The target is a DUF397 domain-containing protein from Nocardia.

Target sequence: MITPDSADRRWRKSSYSGSDGGACVEVWIDSDTVRIRDSKFTGESAKQPEIIVPAARWAAFLDRALDITSTIAADLPVFARDDCNNVSIRDACGVVLTYTAAEWAAFTAGIRGGEFTSAAA

Starting minibinder sequence: HHHHQLAGLSQAELEQELNRLLQEGLRELKREKKKNKKKKGKKKAKKARRKIIESHLQKLRQMGFPENYIAQVAFILRANQ

Computed backbone of the complex, before any changes:
Amino acid sequence: MITPDSADRRWRKSSYSGSDGGACVEVWIDSDTVRIRDSKFTGESAKQPEIIVPAARWAAFLDRALDITSTIAADLPVFARDDCNNVSIRDACGVVLTYTAAEWAAFTAGIRGGEFTSAAA
Amino acid sequence: HHHHQLAGLSQAELEQELNRLLQEGLRELKREKKKNKKKKGKKKAKKARRKIIESHLQKLRQMGFPENYIAQVAFILRANQ
Repeated sequence: MITPDSADRRWRKSSYSGSDGGACVEVWIDSDTVRIRDSKFTGESAKQPEIIVPAARWAAFLDRALDITSTIAADLPVFARDDCNNVSIRDACGVVLTYTAAEWAAFTAGIRGGEFTSAAA
Repeated sequence: HHHHQLAGLSQAELEQELNRLLQEGLRELKREKKKNKKKKGKKKAKKARRKIIESHLQKLRQMGFPENYIAQVAFILRANQ
């Protein structure tokens, strides 16, 4: 029995992520929404937390990811960087995803390379 | 009586005021960190920063901000403590 990979292939990670680290920001860009999750999650996949951003606001999300500001807008997740340079994002429902500095740097490098600007793989 | 000071604000005005107060909280935390960076009283310094955060959050509650906004401010301030 062959399980289709199309749903898993919809999740993208930066080409700058480590080859066998696995720990990274994963993004699924769709026509109406963009979903964000953490590849580090270990558990039942149906329960894996996701942060959902409206597709219309995705460009603004990416801009904030490149230059994290402590600014709140109702329709965007908030960003915070701690003293260890971990980056956390929190949505309005209280879902929090936390990434190391290396994971976030790979994500932002991917943004600068244009890897997350469209639904096309 | 103070729960009315946000009444009549548009969503944009509410967000502007929230962000102004958030920046006040961040500035106070930064001053407290700077004051204590030479001393090795980490437990006392951490308690002082936590007290600053809780004071700001209580102020937001007394002003009547929605709880989801207060939670977002708490998230940012605690990441910066």

All structures and binding effects described here are computed, not measured.

## Design 1: Q72V, F75Q, A79Y, N80Y

In the binder variant with Q72V, F75Q, A79Y and N80Y, predicted recognition of the target is far poorer. The binder's original F75, on helix 3, lies across target strand residues V78, A80, S88, R90 and V96, while its Q72 touches target I72 and V78. The variant has no reliable pose. Losing the broad aromatic contact is a plausible cause, though any of the four changes could contribute. The starting sequence remains the current lead.

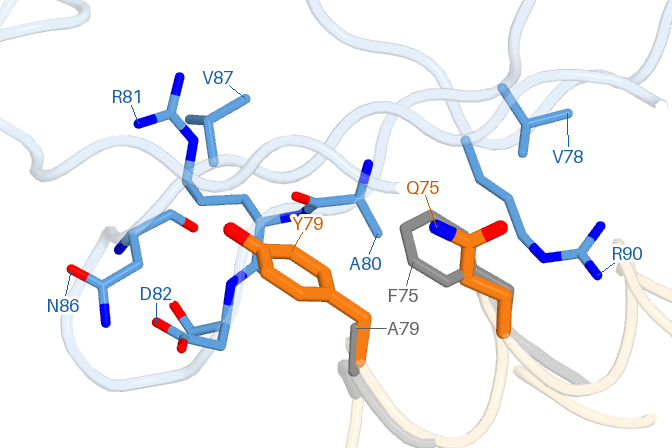
F75Q and A79Y are overlaid on the starting pose near target V78, A80, D82 and R90, with old side chains gray, new ones orange and target residues blue. The close-ups each come from a single predicted structure, whose polar contacts are dashed; the discussion ignores those that don't recur across predictions.

## Design 2: Q23E, L26M, Q72L, F75R

The Q23E, L26M, Q72L and F75R variant is predicted to lose much of its affinity. It cannot be placed with confidence, so the fate of the hydrogen bond from binder Q23 to the backbone of target S70 is unknown. Binder Q72 and F75 are again replaced together, and a charged arginine may be a poor substitute for a ring resting on target valines.

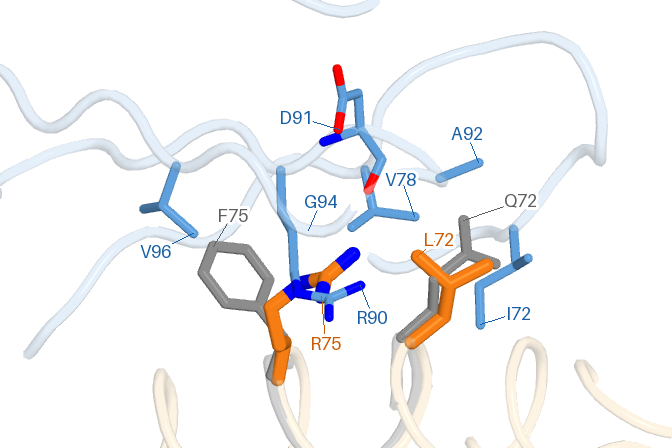
F75R and Q72L are overlaid on the starting pose beside target I72, V78, R90 and V96.

## Design 3: K35R, N68F, Y69L, N80Q

The predicted outcome of K35R, N68F, Y69L and N80Q is a gain in binding. Binder N68 has no stable contact, whereas F68 reaches target A74 and A92. The smaller L69 rests on target A74 instead of I72, and binder R35 and Q80 make no lasting contact. Covering the target's loop alanines with nonpolar groups may explain the gain, even though binder Q72 and I76 lose packing on target I72 and V78, respectively. This design becomes the current lead, with all four changes.

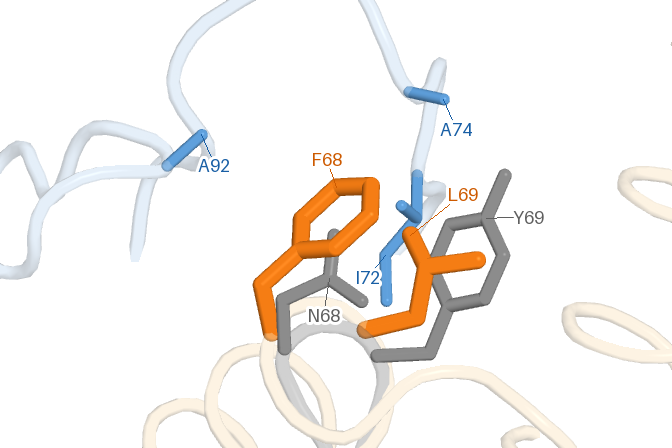
Y69L and N68F are shown with target I72, A74 and A92.

## Design 4: Q23R, A79V

The Q23R and A79V variant, set against the current lead, is a stronger predicted binder. Binder A79 only grazes the target, but the branched V79 packs against target A80 and D82. Nearby, binder I76 regains target V78, and binder Q80 forms a hydrogen bond to target S70. This closer fit seems to outweigh the bond to the S70 backbone that Q23R gives up. Both changes carry forward into the current lead.

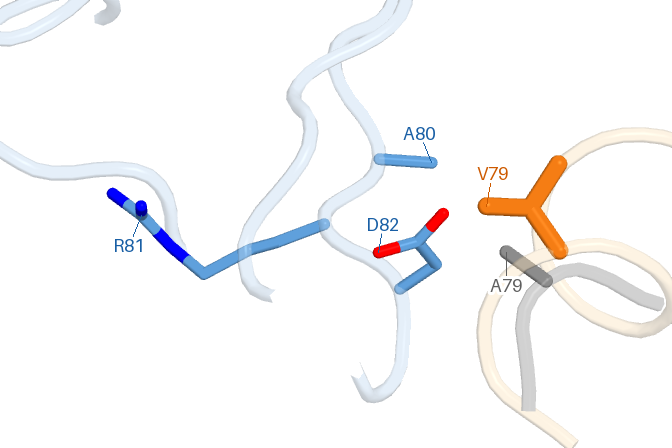
A79V is shown with target A80, R81 and D82.

## Design 5: E15D, L69Y

With E15D and L69Y, modelled recognition of the target is far poorer. Binder E15, on helix 1, packs against target A73 and hydrogen-bonds to the backbone of A74. Aspartate keeps the charge but is one carbon shorter, and it loses both interactions. Binder Y69 returns from target A74 to I72, and binder F75 loses target A80. A looser hold around target A74 is a likely cause, and both changes could share in it.

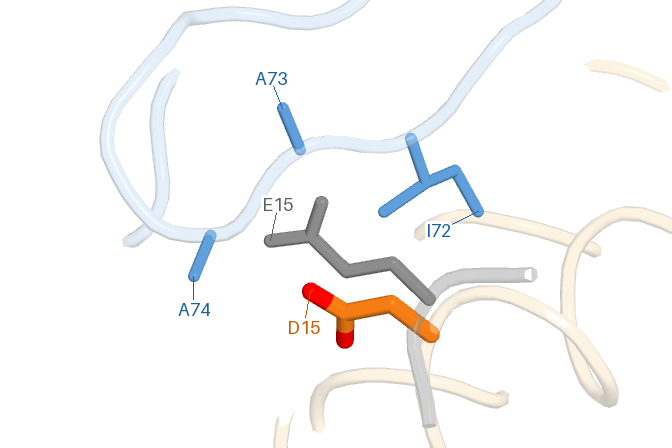
E15D is shown beside target I72, A73 and A74.

## Design 6: K47R, A71E

The K47R and A71E variant keeps about the same predicted affinity. Binder position 47, on helix 2, has no steady contact with either side chain. Binder A71 only brushes target R90, while E71 forms a salt bridge with it. The cost of drawing charged groups out of water may cancel that attraction. The current lead is unchanged.

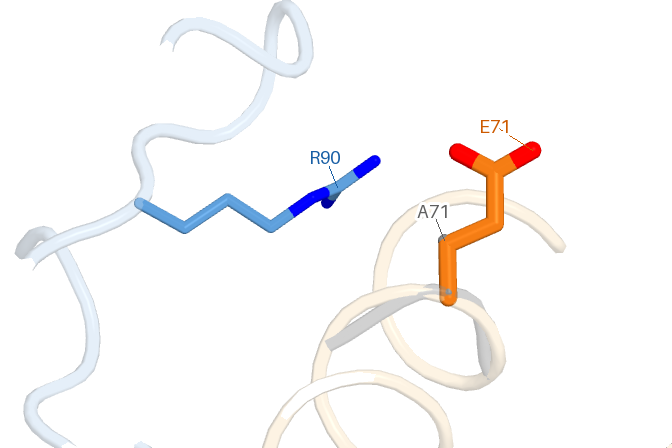
A71E is shown with target R90.

## Design 7: Q72D, Q80N

The computed outcome of Q72D and Q80N is a loss of binding. In the current lead, Q72 touches target V78 and hydrogen-bonds to both the backbone and side chain of target R90. D72 exchanges those bonds for a salt bridge and adds contact with target I72. The shorter binder N80 loses the bond to target S70 and the packing on A80, and binder I76 leaves target V78. Reach may matter at either changed position.

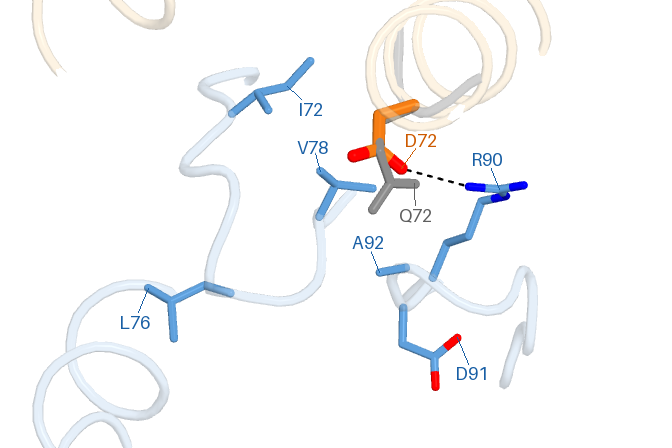
Q72D is shown among target I72, V78 and R90.

## Design 8: E15R, K33M, F75L, I76F

Against the current lead, the E15R, K33M, F75L and I76F variant is a far weaker predicted binder. No dependable pose emerges. Binder K33 has no stable contact to lose, but E15R reverses a charge beside target A74, F75L removes the ring from the target's strands, and I76F adds bulk against target I72 and V78. Any of these three could spoil the fit.

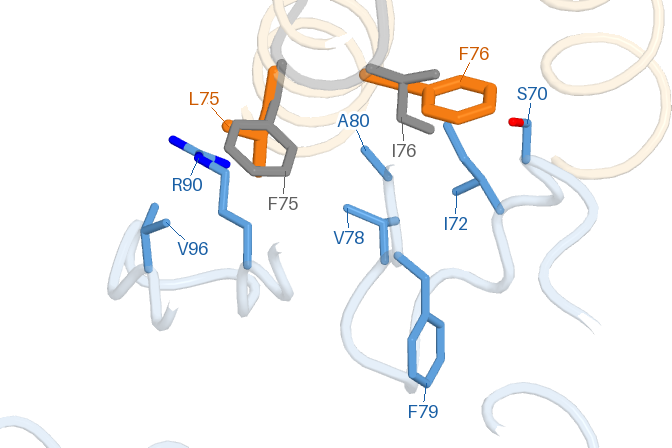
I76F and F75L are overlaid on the current lead's pose near target I72, V78, A80 and V96.

## Design 9: K51R, F68Q

In the K51R and F68Q variant, predicted recognition is intact. Binder position 51 makes no lasting contact before or after. F68Q gives up target A74, while binder Q72 and V73 gain packing on target I72, and Q72 also on target R90. The ring at binder position 68 thus appears dispensable, perhaps because its neighbours compensate. Neither change is kept.

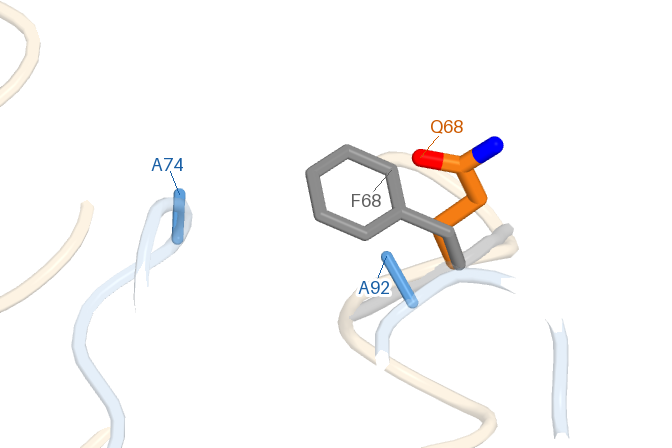
F68Q is shown with target A74 and A92.

## Design 10: L26F, L69I, Q72E, Q81E

The L26F, L69I, Q72E and Q81E variant loses a great deal of predicted affinity. Binder E72 still touches target V78 but makes neither hydrogen bond to R90. Unlike glutamine, glutamate cannot donate to a backbone carbonyl. Binder positions 68 and 69 both lose target A74, and binder N19 stops packing on target I72. New contact between binder F26 and target S70 apparently cannot offset these losses.

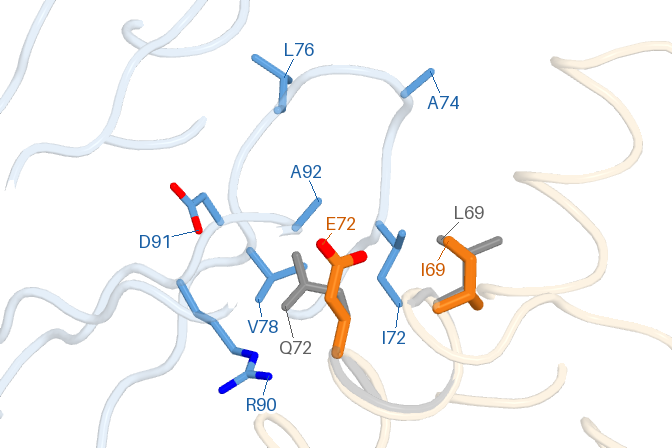
Q72E and L69I are shown with target I72, A74, V78 and R90.

## Design 11: Q72I, V73K

The expected outcome of Q72I and V73K is a large loss of binding. The variant's placement is uncertain, so any explanation rests on the old contacts. Isoleucine cannot reproduce the glutamine's hydrogen bonds to target R90, and lysine brings a charge next to the hydrophobic target I72.

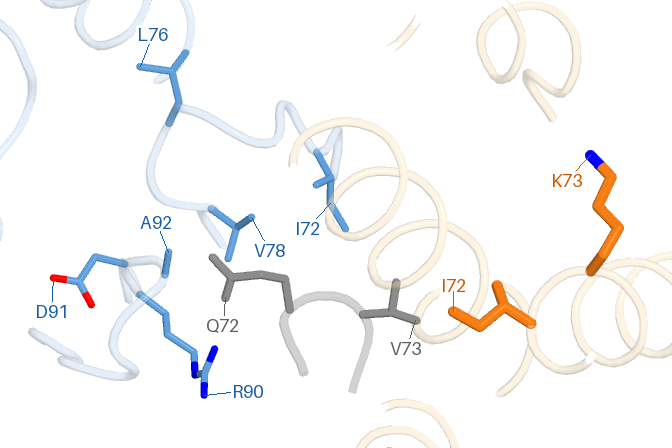
Q72I and V73K are overlaid on the current lead's pose beside target I72, V78 and R90.

## Design 12: L22M, L69D

Compared with the current lead, the L22M and L69D variant is a weaker predicted binder. Binder L22 touches target S70 and I72, but M22 keeps only S70. Binder D69 and F68 both leave target A74, and binder Q72 loses a bond to target R90. Although binder E15 and Q72 pick up target I72, the result suggests that one or both leucines suit this largely nonpolar loop better.

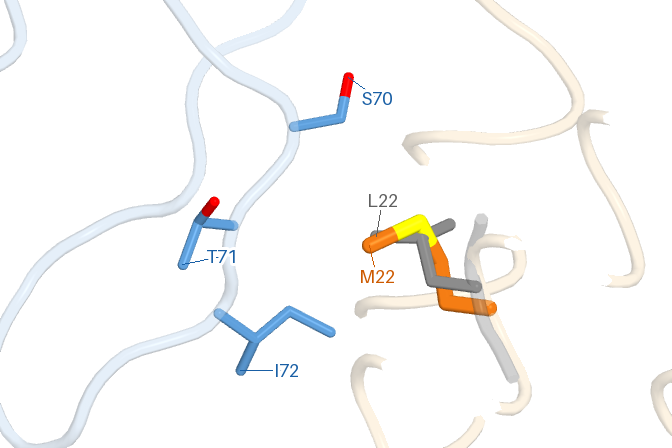
L22M is shown beside target S70, T71 and I72.

## Design 13: F68M, V73Y

With F68M and V73Y, modelled recognition is essentially unchanged. Binder M68 keeps target A74 and adds A92, while Y73 packs against target I72, which the valine only skims. Binder Q72 also gains contacts, including a hydrogen bond to the backbone of target D91. The added contacts do not explain the level result, and the current lead stands.

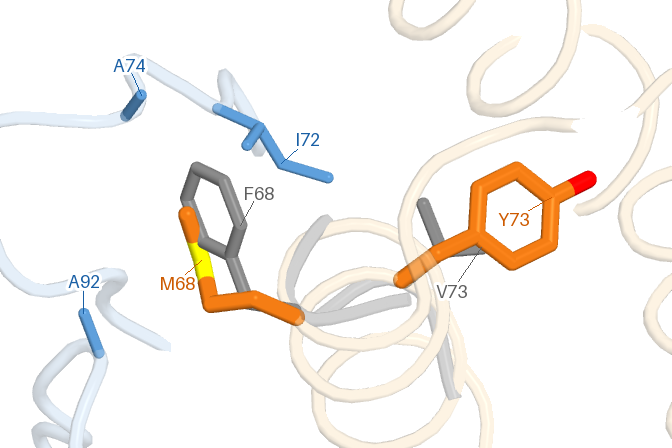
F68M and V73Y are shown with target I72, A74 and A92.

## Design 14: N19Y, Q72L

The N19Y and Q72L variant is predicted to lose affinity sharply. Binder N19 normally fits against target T71 and I72 and bonds to the I72 backbone, much as binder Q72 bonds to the backbone of target R90. Replacing both amides leaves no credible pose, possibly because helices 1 and 3 each lose a directional anchor.

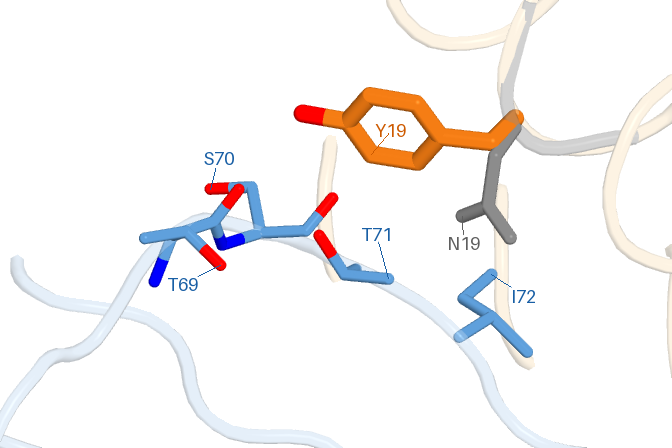
N19Y is overlaid on the current lead's pose near target S70, T71 and I72.

## Design 15: E15K, L22T, L69F, A71H

The predicted outcome of E15K, L22T, L69F and A71H is a severe loss of binding. The new contacts cannot be assigned reliably. Three of the changes face the target loop from S70 to A74, where they reverse a charge, shrink one leucine and enlarge another, so a disrupted fit to that loop is plausible.

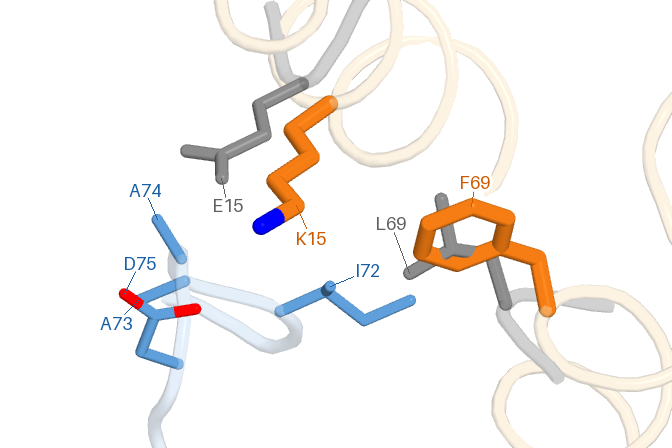
E15K and L69F are shown with target I72, A73, A74 and D75.

## Design 16: Q11S, E15F, N19M, I76V

The Q11S, E15F, N19M and I76V variant is predicted to be a much weaker binder than the current lead. Binder F15 and M19 still pack along target T71 to A74, but both hydrogen bonds to that backbone disappear. The smaller binder V76 loses its packing on target I72 and V78, and binder F68 and L69 leave target A74. Nonpolar contact may be no substitute for the backbone bonds, although the lost packing could also account for the result.

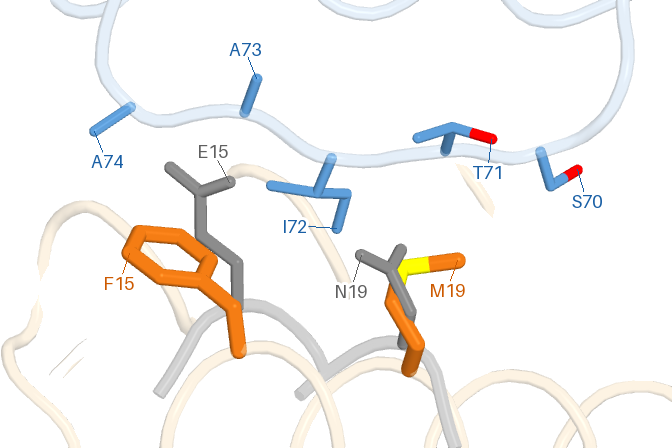
N19M and E15F are shown along target T71, I72, A73 and A74.

## Design 17: K33Y, L69A, F75M, Q80M

In the K33Y, L69A, F75M and Q80M variant, computed recognition is far poorer. There is no trustworthy pose to inspect. L69A probably shortens the reach to target A74, F75M swaps a flat ring for a flexible chain over the target's strands, and Q80M removes the amide available to target S70. Their effects cannot be separated.

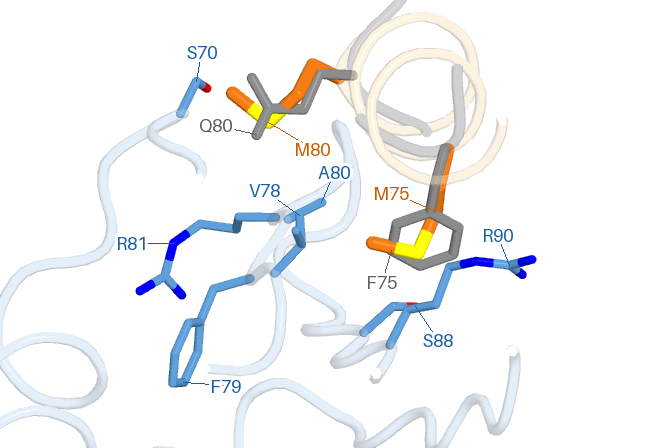
F75M and Q80M are shown with target S70, V78, A80, S88 and R90.

## Design 18: R23Q, H56N, Q72D, Q80N

The R23Q, H56N, Q72D and Q80N variant loses predicted affinity. Binder Q23 adds hydrogen bonds to the backbone of target T69 and S70, while binder position 56 still has no stable contact. As in design 7, binder D72 forms a salt bridge with target R90, binder N80 loses target S70 and A80, and binder I76 loses target V78. The bonds from helix 1 seem insufficient to make up for the shortened side chains on helix 3.

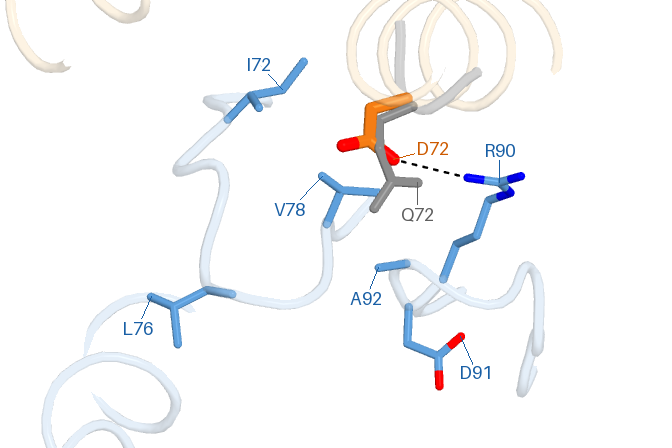
Q72D is shown with target I72, V78, R90 and D91.

## The final lead and what the target wants

The best design overall is design 4, which carries Q23R, K35R, N68F, Y69L, A79V and N80Q. Its interface is modelled with confidence, and it is predicted to bind far better than the starting sequence.

Final sequence: HHHHQLAGLSQAELEQELNRLLREGLRELKREKKRNKKKKGKKKAKKARRKIIESHLQKLRQMGFPEFLIAQVAFILRVQQ

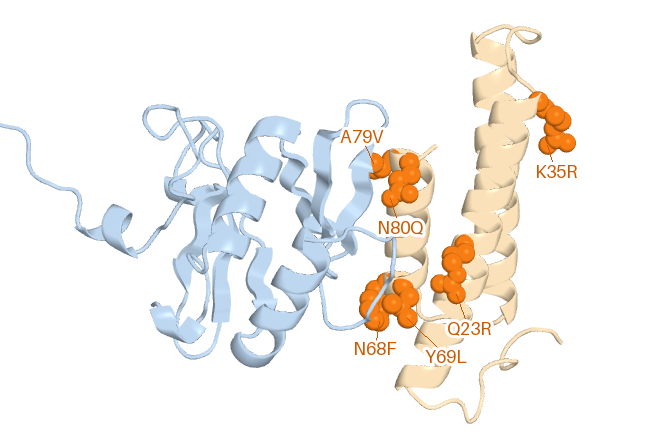
The whole final complex is shown with the target pale blue, the binder pale orange and the side chains that differ from the start as orange spheres.

Along the target loop from S70 to A74, the predictions favor backbone hydrogen bonds surrounded by nonpolar packing. Binder E15 and N19 supply the bonds, binder L18 and L22 cover target I72, and binder L69 covers target A74. Binder position 68 is more tolerant, with phenylalanine, methionine and glutamine all appearing in comparable designs.

Over the target's strands, the predictions favor an aromatic F75 on the binder, supported by the branched I76 and V79. They also favor glutamines at binder positions 72 and 80, long enough to hydrogen-bond to target R90 and S70.

Since every design combines changes, these preferences are inferences. They argue against replacing the binder's F75, removing or shortening its hydrogen-bonding side chains at 15, 19, 72 and 80, and placing charge at its positions 69 or 73. An added salt bridge to target R90, or extra contact in general, need not improve predicted binding.